Researcher: The target is the toxin RelE: MDYKIKFLKNVTEKDLPSLPIKIESRVNKAIQERLTVDPVNLGEPLYHSFKGFRRLRVGDYRIMYCADTTKHEVTIVTIGHRDTIYEKALKVLKNHVFQ

The starting nanobody is: EVQLVESGGGLVQPGGSLRLSCAASGRSFDLLTLAWYRQAPGKGRELVAGINGFSNTKYADSVKGRFTISRDNAKNTLYLQMNSLRPEDTAVYYCAAVVVLTSDDDGFEPSDFDYWGQGTLVTVSS

The two are predicted to dock like this:
């Protein structure tokens, strides 16, 4: 059973359009081919402030997400460069409530 | 942000054909779930056809065998080929989109879509 991929508003309106075009293509392919199939095993768990979230690496970029294995849903929280993604993610999580 | 612009509507005789196009602006077209809806005067919007990011399709029973939905991800364009048109197909046709990647071919409710075109009028009349 495939996972349904949902995106936070900041991802569709800001993160994806800000990527270099070739990186965006690779990110979209990774989402289509990996996160729809096995988001729990193909991404790496995160800890501490980001417990319950996972990341997937695409070159120097990271896709941060959470997976609901009961609903078979993945929510993409943010996408960004490895150097800045955790600062971005903290800002996003302070402004968003997950259930 | 996704902007949608429909074209290809017009006046056609019963039994005729039309091809509707929906040009999508913005990036990541391949992540979109897309649909055609129509609204006849005095009625609500109804699903005509939907297509997900893996090209799985759903059709309203009233159009099966006559209409074909398709997408061209290289051109960021959604199509509706309408054959064997009937007077009851007369409506404003709308393109709808949402950034949700799924392989499911059900659950095409109007409330599931975030982006809508302005519509193109199709009139089927003698």
């Amino acid at each position: 059973m495939d996972y349904k991929i949902k995106f936070l508003k900041n991802v569709t309106e800001k993160d994806l359009p800000s990527l270099p075009i070739k990186i965006e293509s690779r990110v979209n392919k990774a989402i289509q081919e990996r996160l729809t199939v096995d988001p729990v095993n193909l991404g790496e768990p995160l800890y501490h402030s980001f417990k319950g979230f996972r990341r997937l690496r695409v070159g120097d970029y990271r896709i941060m997400y959470c997976a609901d294995t009961t609903k078979h849903e993945v929510t993409i929280v943010t996408i960004g460069h490895r150097d800045t993604i955790y600062e971005k993610a903290l800002k996003v999580l302070k402004n968003h409530v997950f259930q | 942000e996704v902007q949608l612009v429909e074209s290809g509507g017009g006046l056609v005789q019963p039994g005729g054909s039309l091809r509707l196009s929906c040009a999508a602006s913005g990036r990541s077209f391949d992540l979109l779930t897309l649909a055609w809806y129509r609204q006849a005067p005095g009625k609500g919007r109804e699903l005509v056809a939907g297509i997900n990011g893996f090209s799985n399709t759903k059709y309203a029973d009233s159009v099966k065998g006559r209409f074909t939905i398709s997408r061209d991800n290289a051109k960021n364009t959604l199509y509706l080929q309408m054959n064997s048109l009937r007077p009851e197909d007369t409506a404003v046709y709308y393109c709808a989109a949402v950034v949700v990647l799924t392989s499911d071919d059900d659950g095409f409710e109007p409330s599931d879509f975030d982006y809508w075109g302005q519509g193109t009028l199709v009139t089927v009349s003698s």

Modeller: All structures and binding outcomes discussed here are computed predictions, not measurements.

Researcher: Numbering each chain sequentially, what does S103→R in the binder's CDR3 do?

Modeller: It ranks better and is carried forward. Serine hydrogen-bonds to target D2, whereas the longer, positive arginine forms a salt bridge with it and also hydrogen-bonds to target T36. These gains probably outweigh a new close approach between two negative residues, binder E1 and target E13.

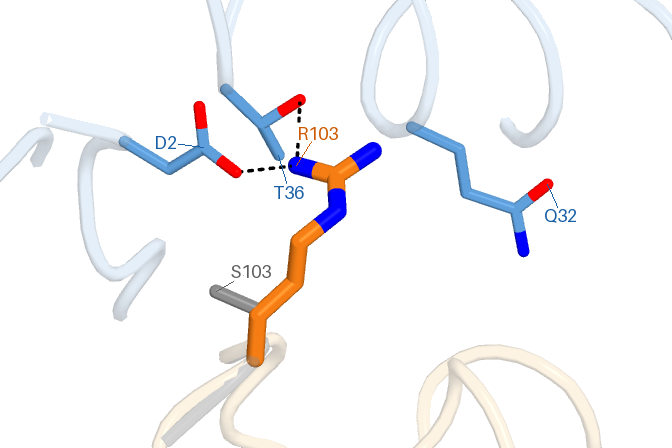
S103→R, with the old side chain gray, the new one orange, and target D2, Q32 and T36 blue. In every panel, a dashed line is a polar contact in that particular model; the discussion ignores those that don't recur across predictions.

Researcher: What about D30→I/V99→Y/R103→S, spanning CDR1 and CDR3?

Modeller: This mutant ranks higher and becomes the best design so far. I30 trades hydrogen bonds to target N28 and Q32 for packing against them, and Y99 sets a ring against target F7 and T12, where valine sat. Binder L31 now reaches target I31, and binder G53 gains a backbone hydrogen bond to target Q32. Better packing may offset losing the arginine's bonds, though no single substitution can be credited.

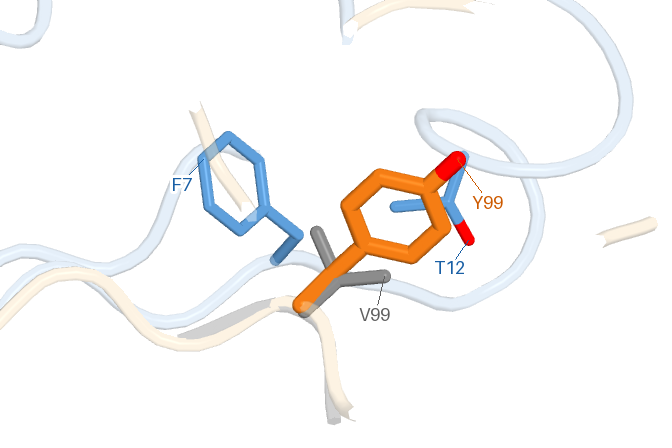
V99→Y beside target F7 and T12.

Researcher: How does S28→Y/F54→L, in CDR1 and CDR2, fare?

Modeller: It ranks far worse, with no reliable binding geometry. S28 hydrogen-bonds to target E24 and N28, while F54 rests on target Q32 and T36. Tyrosine might crowd the first site, or leucine underfill the second.

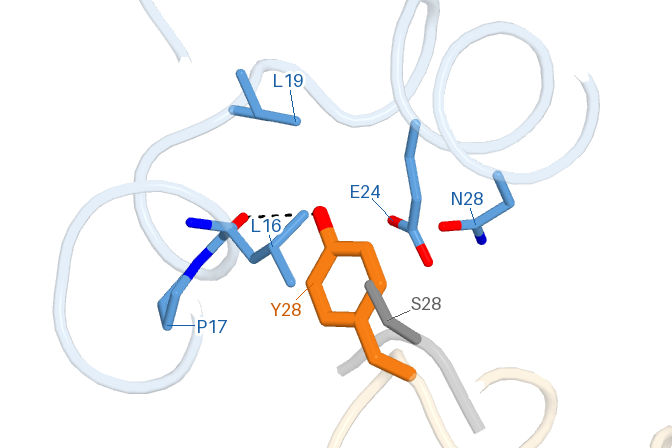
S28→Y among target L16, P17, E24 and N28.

Researcher: And R27→E in CDR1?

Modeller: The modelled interface deteriorates sharply, and the binder shifts. Arginine forms a salt bridge with target E24 and hydrogen-bonds to the target backbone at P17 and L19. Glutamate retains only packing against P17. It cannot donate those hydrogen bonds and probably repels E24.

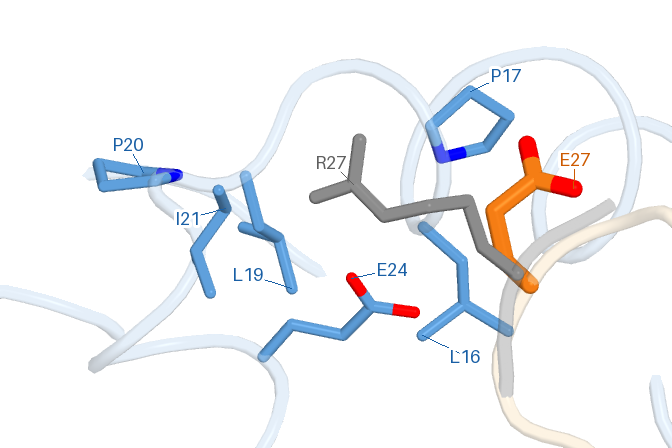
R27→E with target P17, L19 and E24.

Researcher: What happens with G53→N/Y99→Q, in CDR2 and CDR3?

Modeller: The pair ranks much lower, and the binder cannot be placed with confidence. G53's backbone bond to target Q32 may leave little room for a side chain, while glutamine lacks the ring that meets target F7 and T12. Either could contribute.

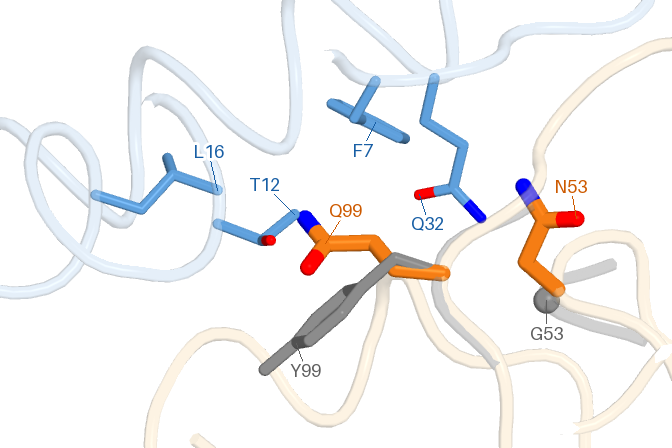
G53→N/Y99→Q laid onto the earlier design's pose, with target F7, T12, L16 and Q32.

Researcher: What does S28→T do in CDR1?

Modeller: It is predicted to be strongly deleterious. Threonine keeps a hydroxyl, yet lies against target L16 instead of hydrogen-bonding to target E24 and N28. Binder R27 and L31 also lose their packing against target P17 and I31, respectively. The extra methyl group may keep the loop from seating closely.

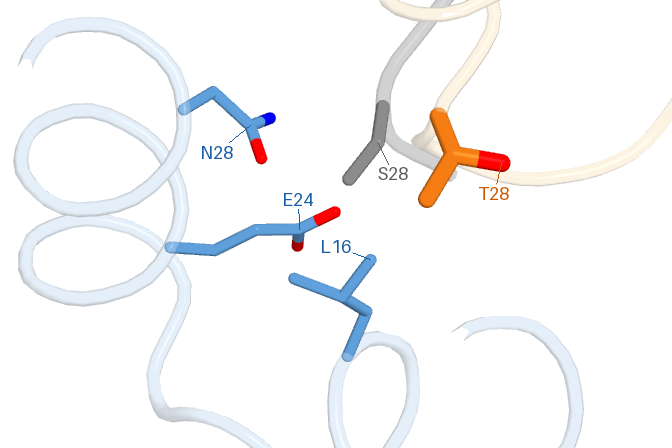
S28→T near target L16, E24 and N28.

Researcher: How about G53→S/L101→W, in CDR2 and CDR3?

Modeller: That ranks far lower, leaving the binding mode uncertain. L101 pairs its backbone with target strand residue I5 and nestles among target I5, I31, Q32 and T36. Tryptophan may be too bulky there, or serine may disturb CDR2's approach to Q32.

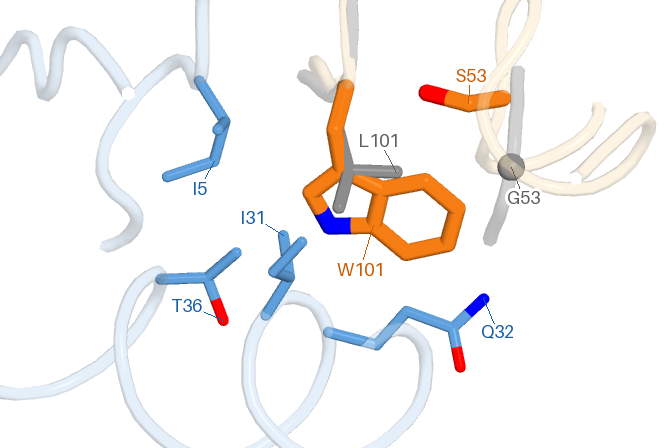
G53→S/L101→W with target I5, I31, Q32 and T36.

Researcher: And S28→T/I30→W, both in CDR1?

Modeller: This mutant ranks much worse. W30 touches target N28 and Q32 as isoleucine does, but T28 loses serine's hydrogen bonds and only grazes target T12 and L16. Binder R27 and L31 lose packing too. Since S28→T is strongly deleterious alone in the predictions, tryptophan's effect is unclear.

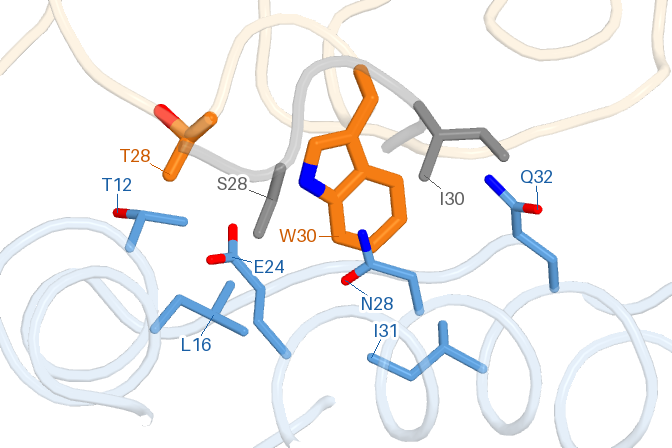
S28→T/I30→W with target L16, E24, N28 and Q32.

Researcher: What is the effect of Y99→H in CDR3?

Modeller: The modelled interface deteriorates greatly. Histidine keeps tyrosine's contact with target T12 but loses target F7. Its smaller, more polar ring seems a poor partner for that phenylalanine.

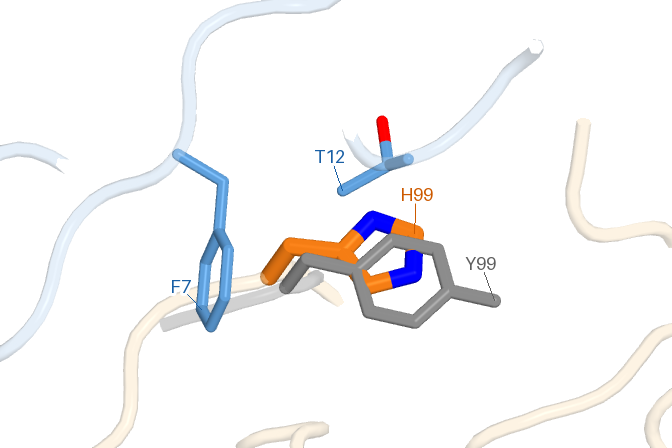
Y99→H beside target F7 and T12.

Researcher: Where does S28→Y/L101→Q/S103→H, across CDR1 and CDR3, rank?

Modeller: Far lower. Y28 hydrogen-bonds to the target's L16 backbone but merely packs against target E24 and N28. Q101 keeps the pairing with target I5 and hydrogen-bonds to target Q32, yet gives up leucine's packing on the helix. H103 gains a hydrogen bond to target D2, while binder R27 and F54 lose some packing. The new bonds apparently cannot replace what is lost.

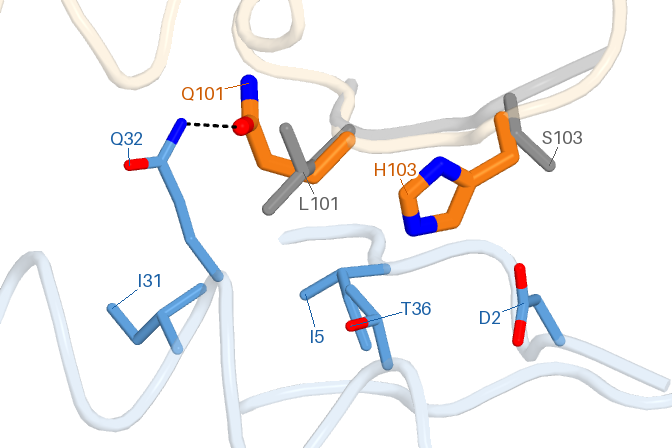
L101→Q/S103→H with target D2, I5, I31, Q32 and T36.

Researcher: What about N52→T in CDR2?

Modeller: It is predicted to be neutral and is not kept. Neither side chain contacts the target consistently, which probably explains the tolerance.

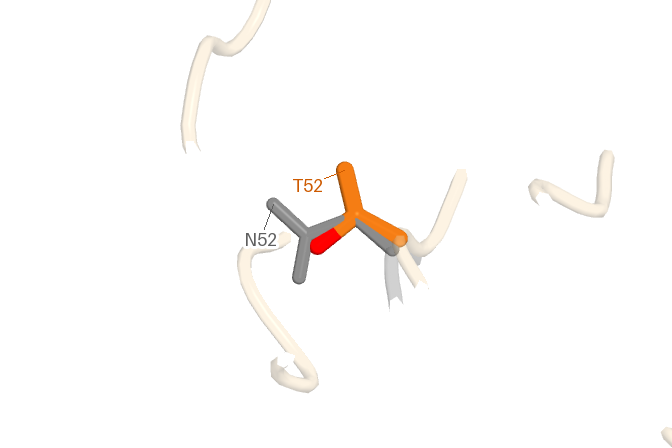
N52→T, with no target residue near enough to draw.

Researcher: And L101→N/S103→E in CDR3?

Modeller: It ranks far worse, and no dependable pose emerges. Short, polar asparagine is unlikely to reproduce leucine's packing against target I5 and I31. Where serine only brushes target D2, glutamate could also introduce repulsion.

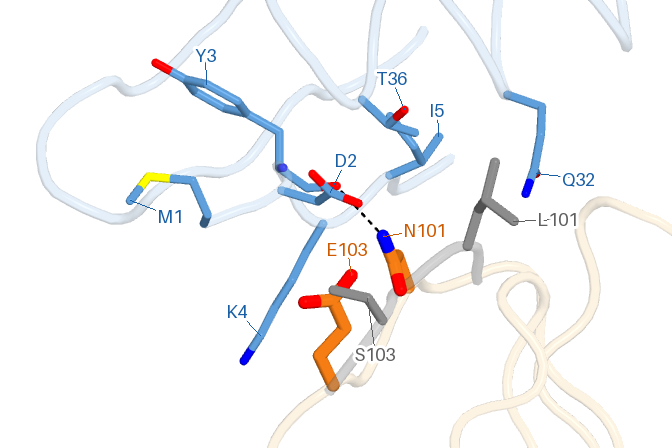
L101→N/S103→E with target D2, I5, Q32 and T36.

Researcher: How does Y99→Q behave on its own?

Modeller: It ranks much lower. Glutamine still touches target F7 and T12, and binder Y115 gains a hydrogen bond to target E13, but binder G53 loses its bond to target Q32. Simply reaching F7 seems insufficient; a broad, nonpolar ring probably suits it better than an amide.

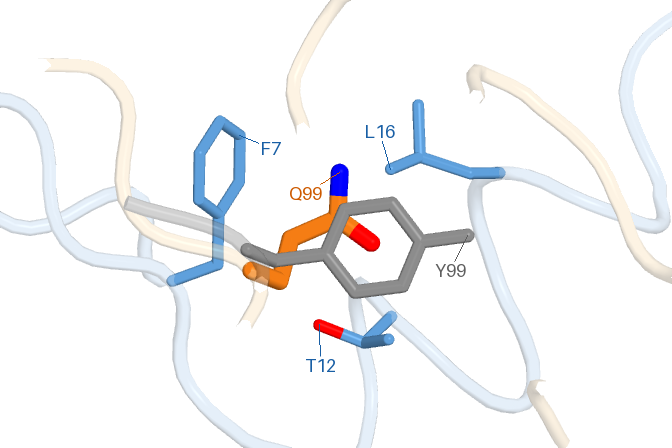
Y99→Q near target F7, T12 and L16.

Researcher: What comes of Y99→F/D104→S in CDR3?

Modeller: The pair ranks about the same, so the best design so far stands. Phenylalanine preserves the packing against target F7 and T12, suggesting that tyrosine's hydroxyl is dispensable. Binder position 104 makes no lasting target contact either way.

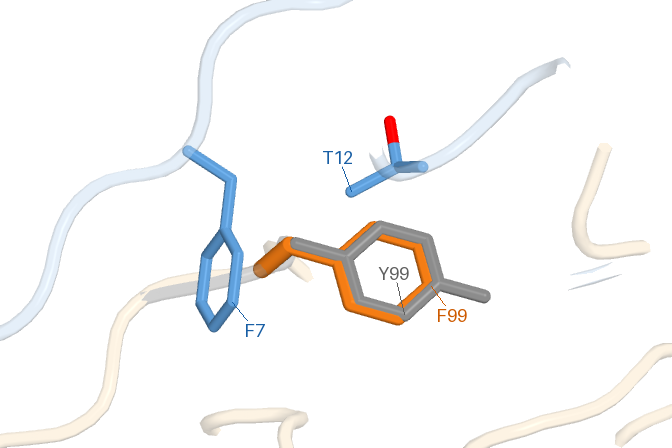
Y99→F beside target F7 and T12.

Researcher: How about R27→T/F54→L, in CDR1 and CDR2?

Modeller: Together they are predicted to be highly deleterious. T27 touches target L16 and P17 and hydrogen-bonds to target E24, but lacks arginine's salt bridge and bonds to the target backbone. L54 only skims target D2 and Q32, losing phenylalanine's packing against Q32 and T36. Both smaller side chains may contribute.

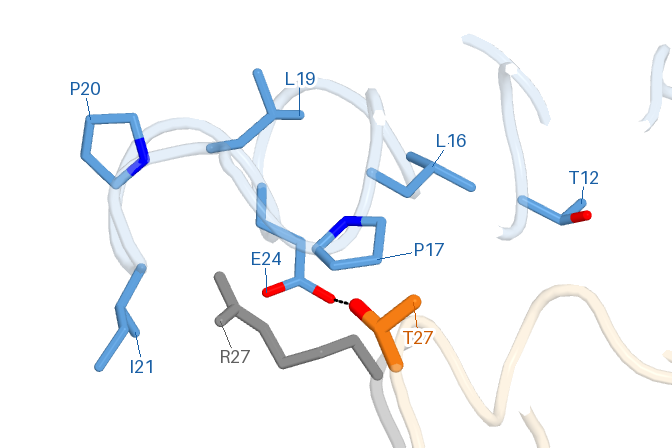
R27→T among target L16, P17, L19 and E24.

Researcher: What does I30→G/V100→E do, in CDR1 and CDR3?

Modeller: The modelled interface deteriorates severely. E100 keeps valine's contact with target K4 and adds a salt bridge. However, G30 replaces isoleucine's packing against target N28 and Q32 with just a backbone bond to Q32. Binder G53 loses its own bond to Q32, and binder L101 loses target I31 and T36. The salt bridge seemingly cannot compensate for these losses along the helix.

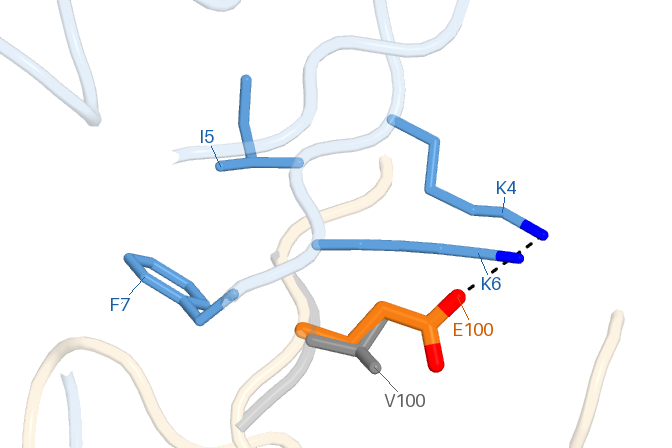
V100→E beside target K4, I5, K6 and F7.

Researcher: And L101→M/S103→R in CDR3?

Modeller: It ranks better, becoming the best design so far. Methionine keeps the backbone pairing with target I5 and the packing against I5 and Q32, though not target I31 and T36. Arginine turns serine's glancing contact with target D2 into a salt bridge and hydrogen-bonds to T36. Its earlier predicted benefit suggests it helps here too, while methionine's own effect is unresolved.

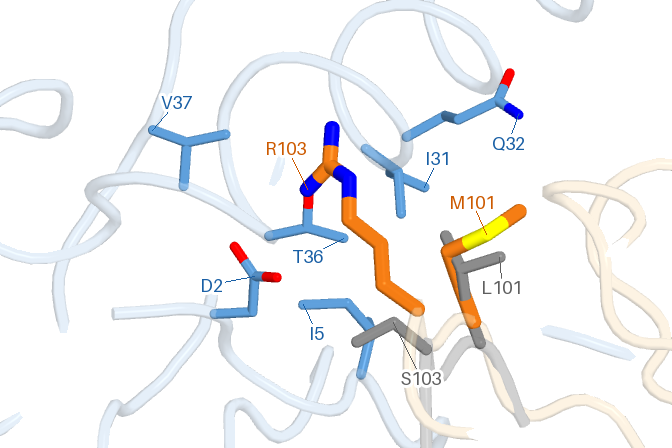
L101→M/S103→R with target D2, I5, I31, Q32 and T36.

Researcher: What happens with Y99→S/M101→Y in the same loop?

Modeller: This mutant ranks far lower. S99 touches target F7 but loses target T12, and binder I30 loses target N28. Y101 retains methionine's contacts with target I5 and Q32. Removing the ring at 99 is a plausible cause, although bulk at 101 may also matter.

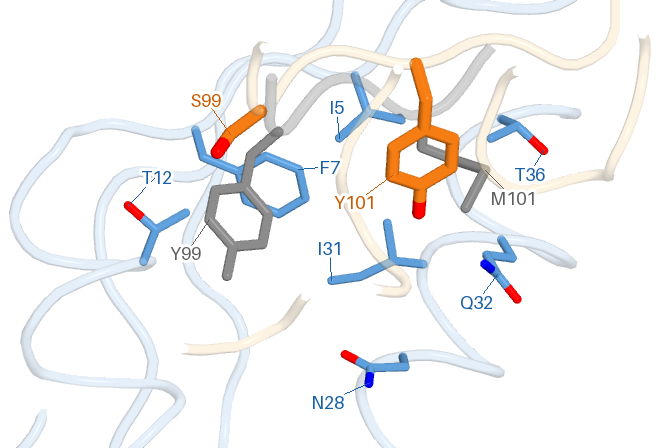
Y99→S/M101→Y with target I5, F7, T12 and Q32.

Researcher: How does Y99→R/T102→L/R103→K, all in CDR3, fare?

Modeller: It ranks much worse, with no trustworthy placement on the target. Arginine replaces the ring facing target F7 with a charged group, leucine alters the residue against target K4, and lysine may not bridge target D2 and T36 as arginine does. Their effects cannot be separated.

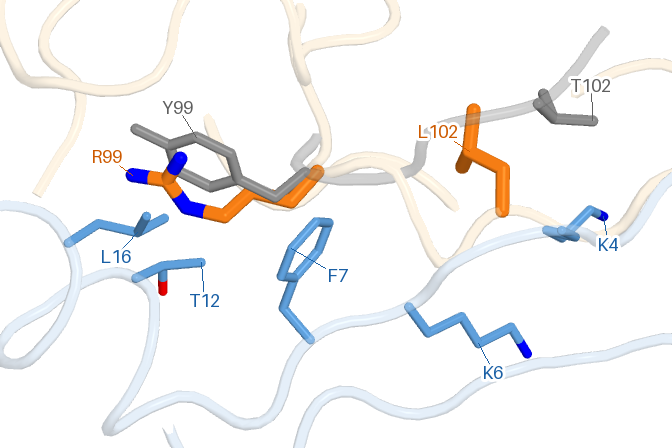
Y99→R/T102→L laid onto the earlier design's pose, with target K4, K6, F7, T12 and L16.

Researcher: Which design is best overall?

Modeller: The one carrying D30→I/V99→Y/L101→M/S103→R, which ranks far better than the start and has a confidently predicted interface: EVQLVESGGGLVQPGGSLRLSCAASGRSFILLTLAWYRQAPGKGRELVAGINGFSNTKYADSVKGRFTISRDNAKNTLYLQMNSLRPEDTAVYYCAAVYVMTRDDDGFEPSDFDYWGQGTLVTVSS

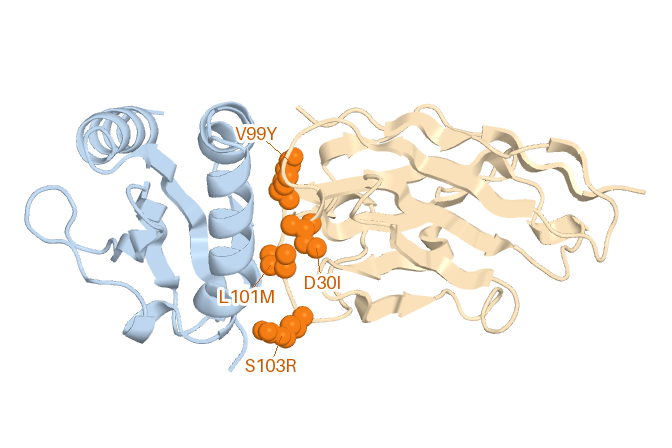
The whole final complex, with the target pale blue, the binder pale orange, and side chains that differ from the start as orange spheres.

Researcher: What does this target want from a binder?

Modeller: In CDR1, the predictions favor arginine at 27, engaging target E24 and the nearby backbone, and a small serine at 28, hydrogen-bonding to target E24 and N28. Nonpolar I30, L31 and F54 of the binder lie along the target helix, with binder G53 bonding through its backbone, although none of these is changed in isolation.

In CDR3, they favor tyrosine or phenylalanine at 99 against target F7 and T12, leucine or methionine at 101 with its backbone paired to target I5, and arginine at 103 reaching target D2 and T36.

They argue against a negative charge at binder position 27, even slight enlargement at 28, and histidine or glutamine at 99. With less certainty, because the substitutions come in combination, they also disfavor polar or bulky aromatic side chains at 101 and smaller ones at 30 and 54.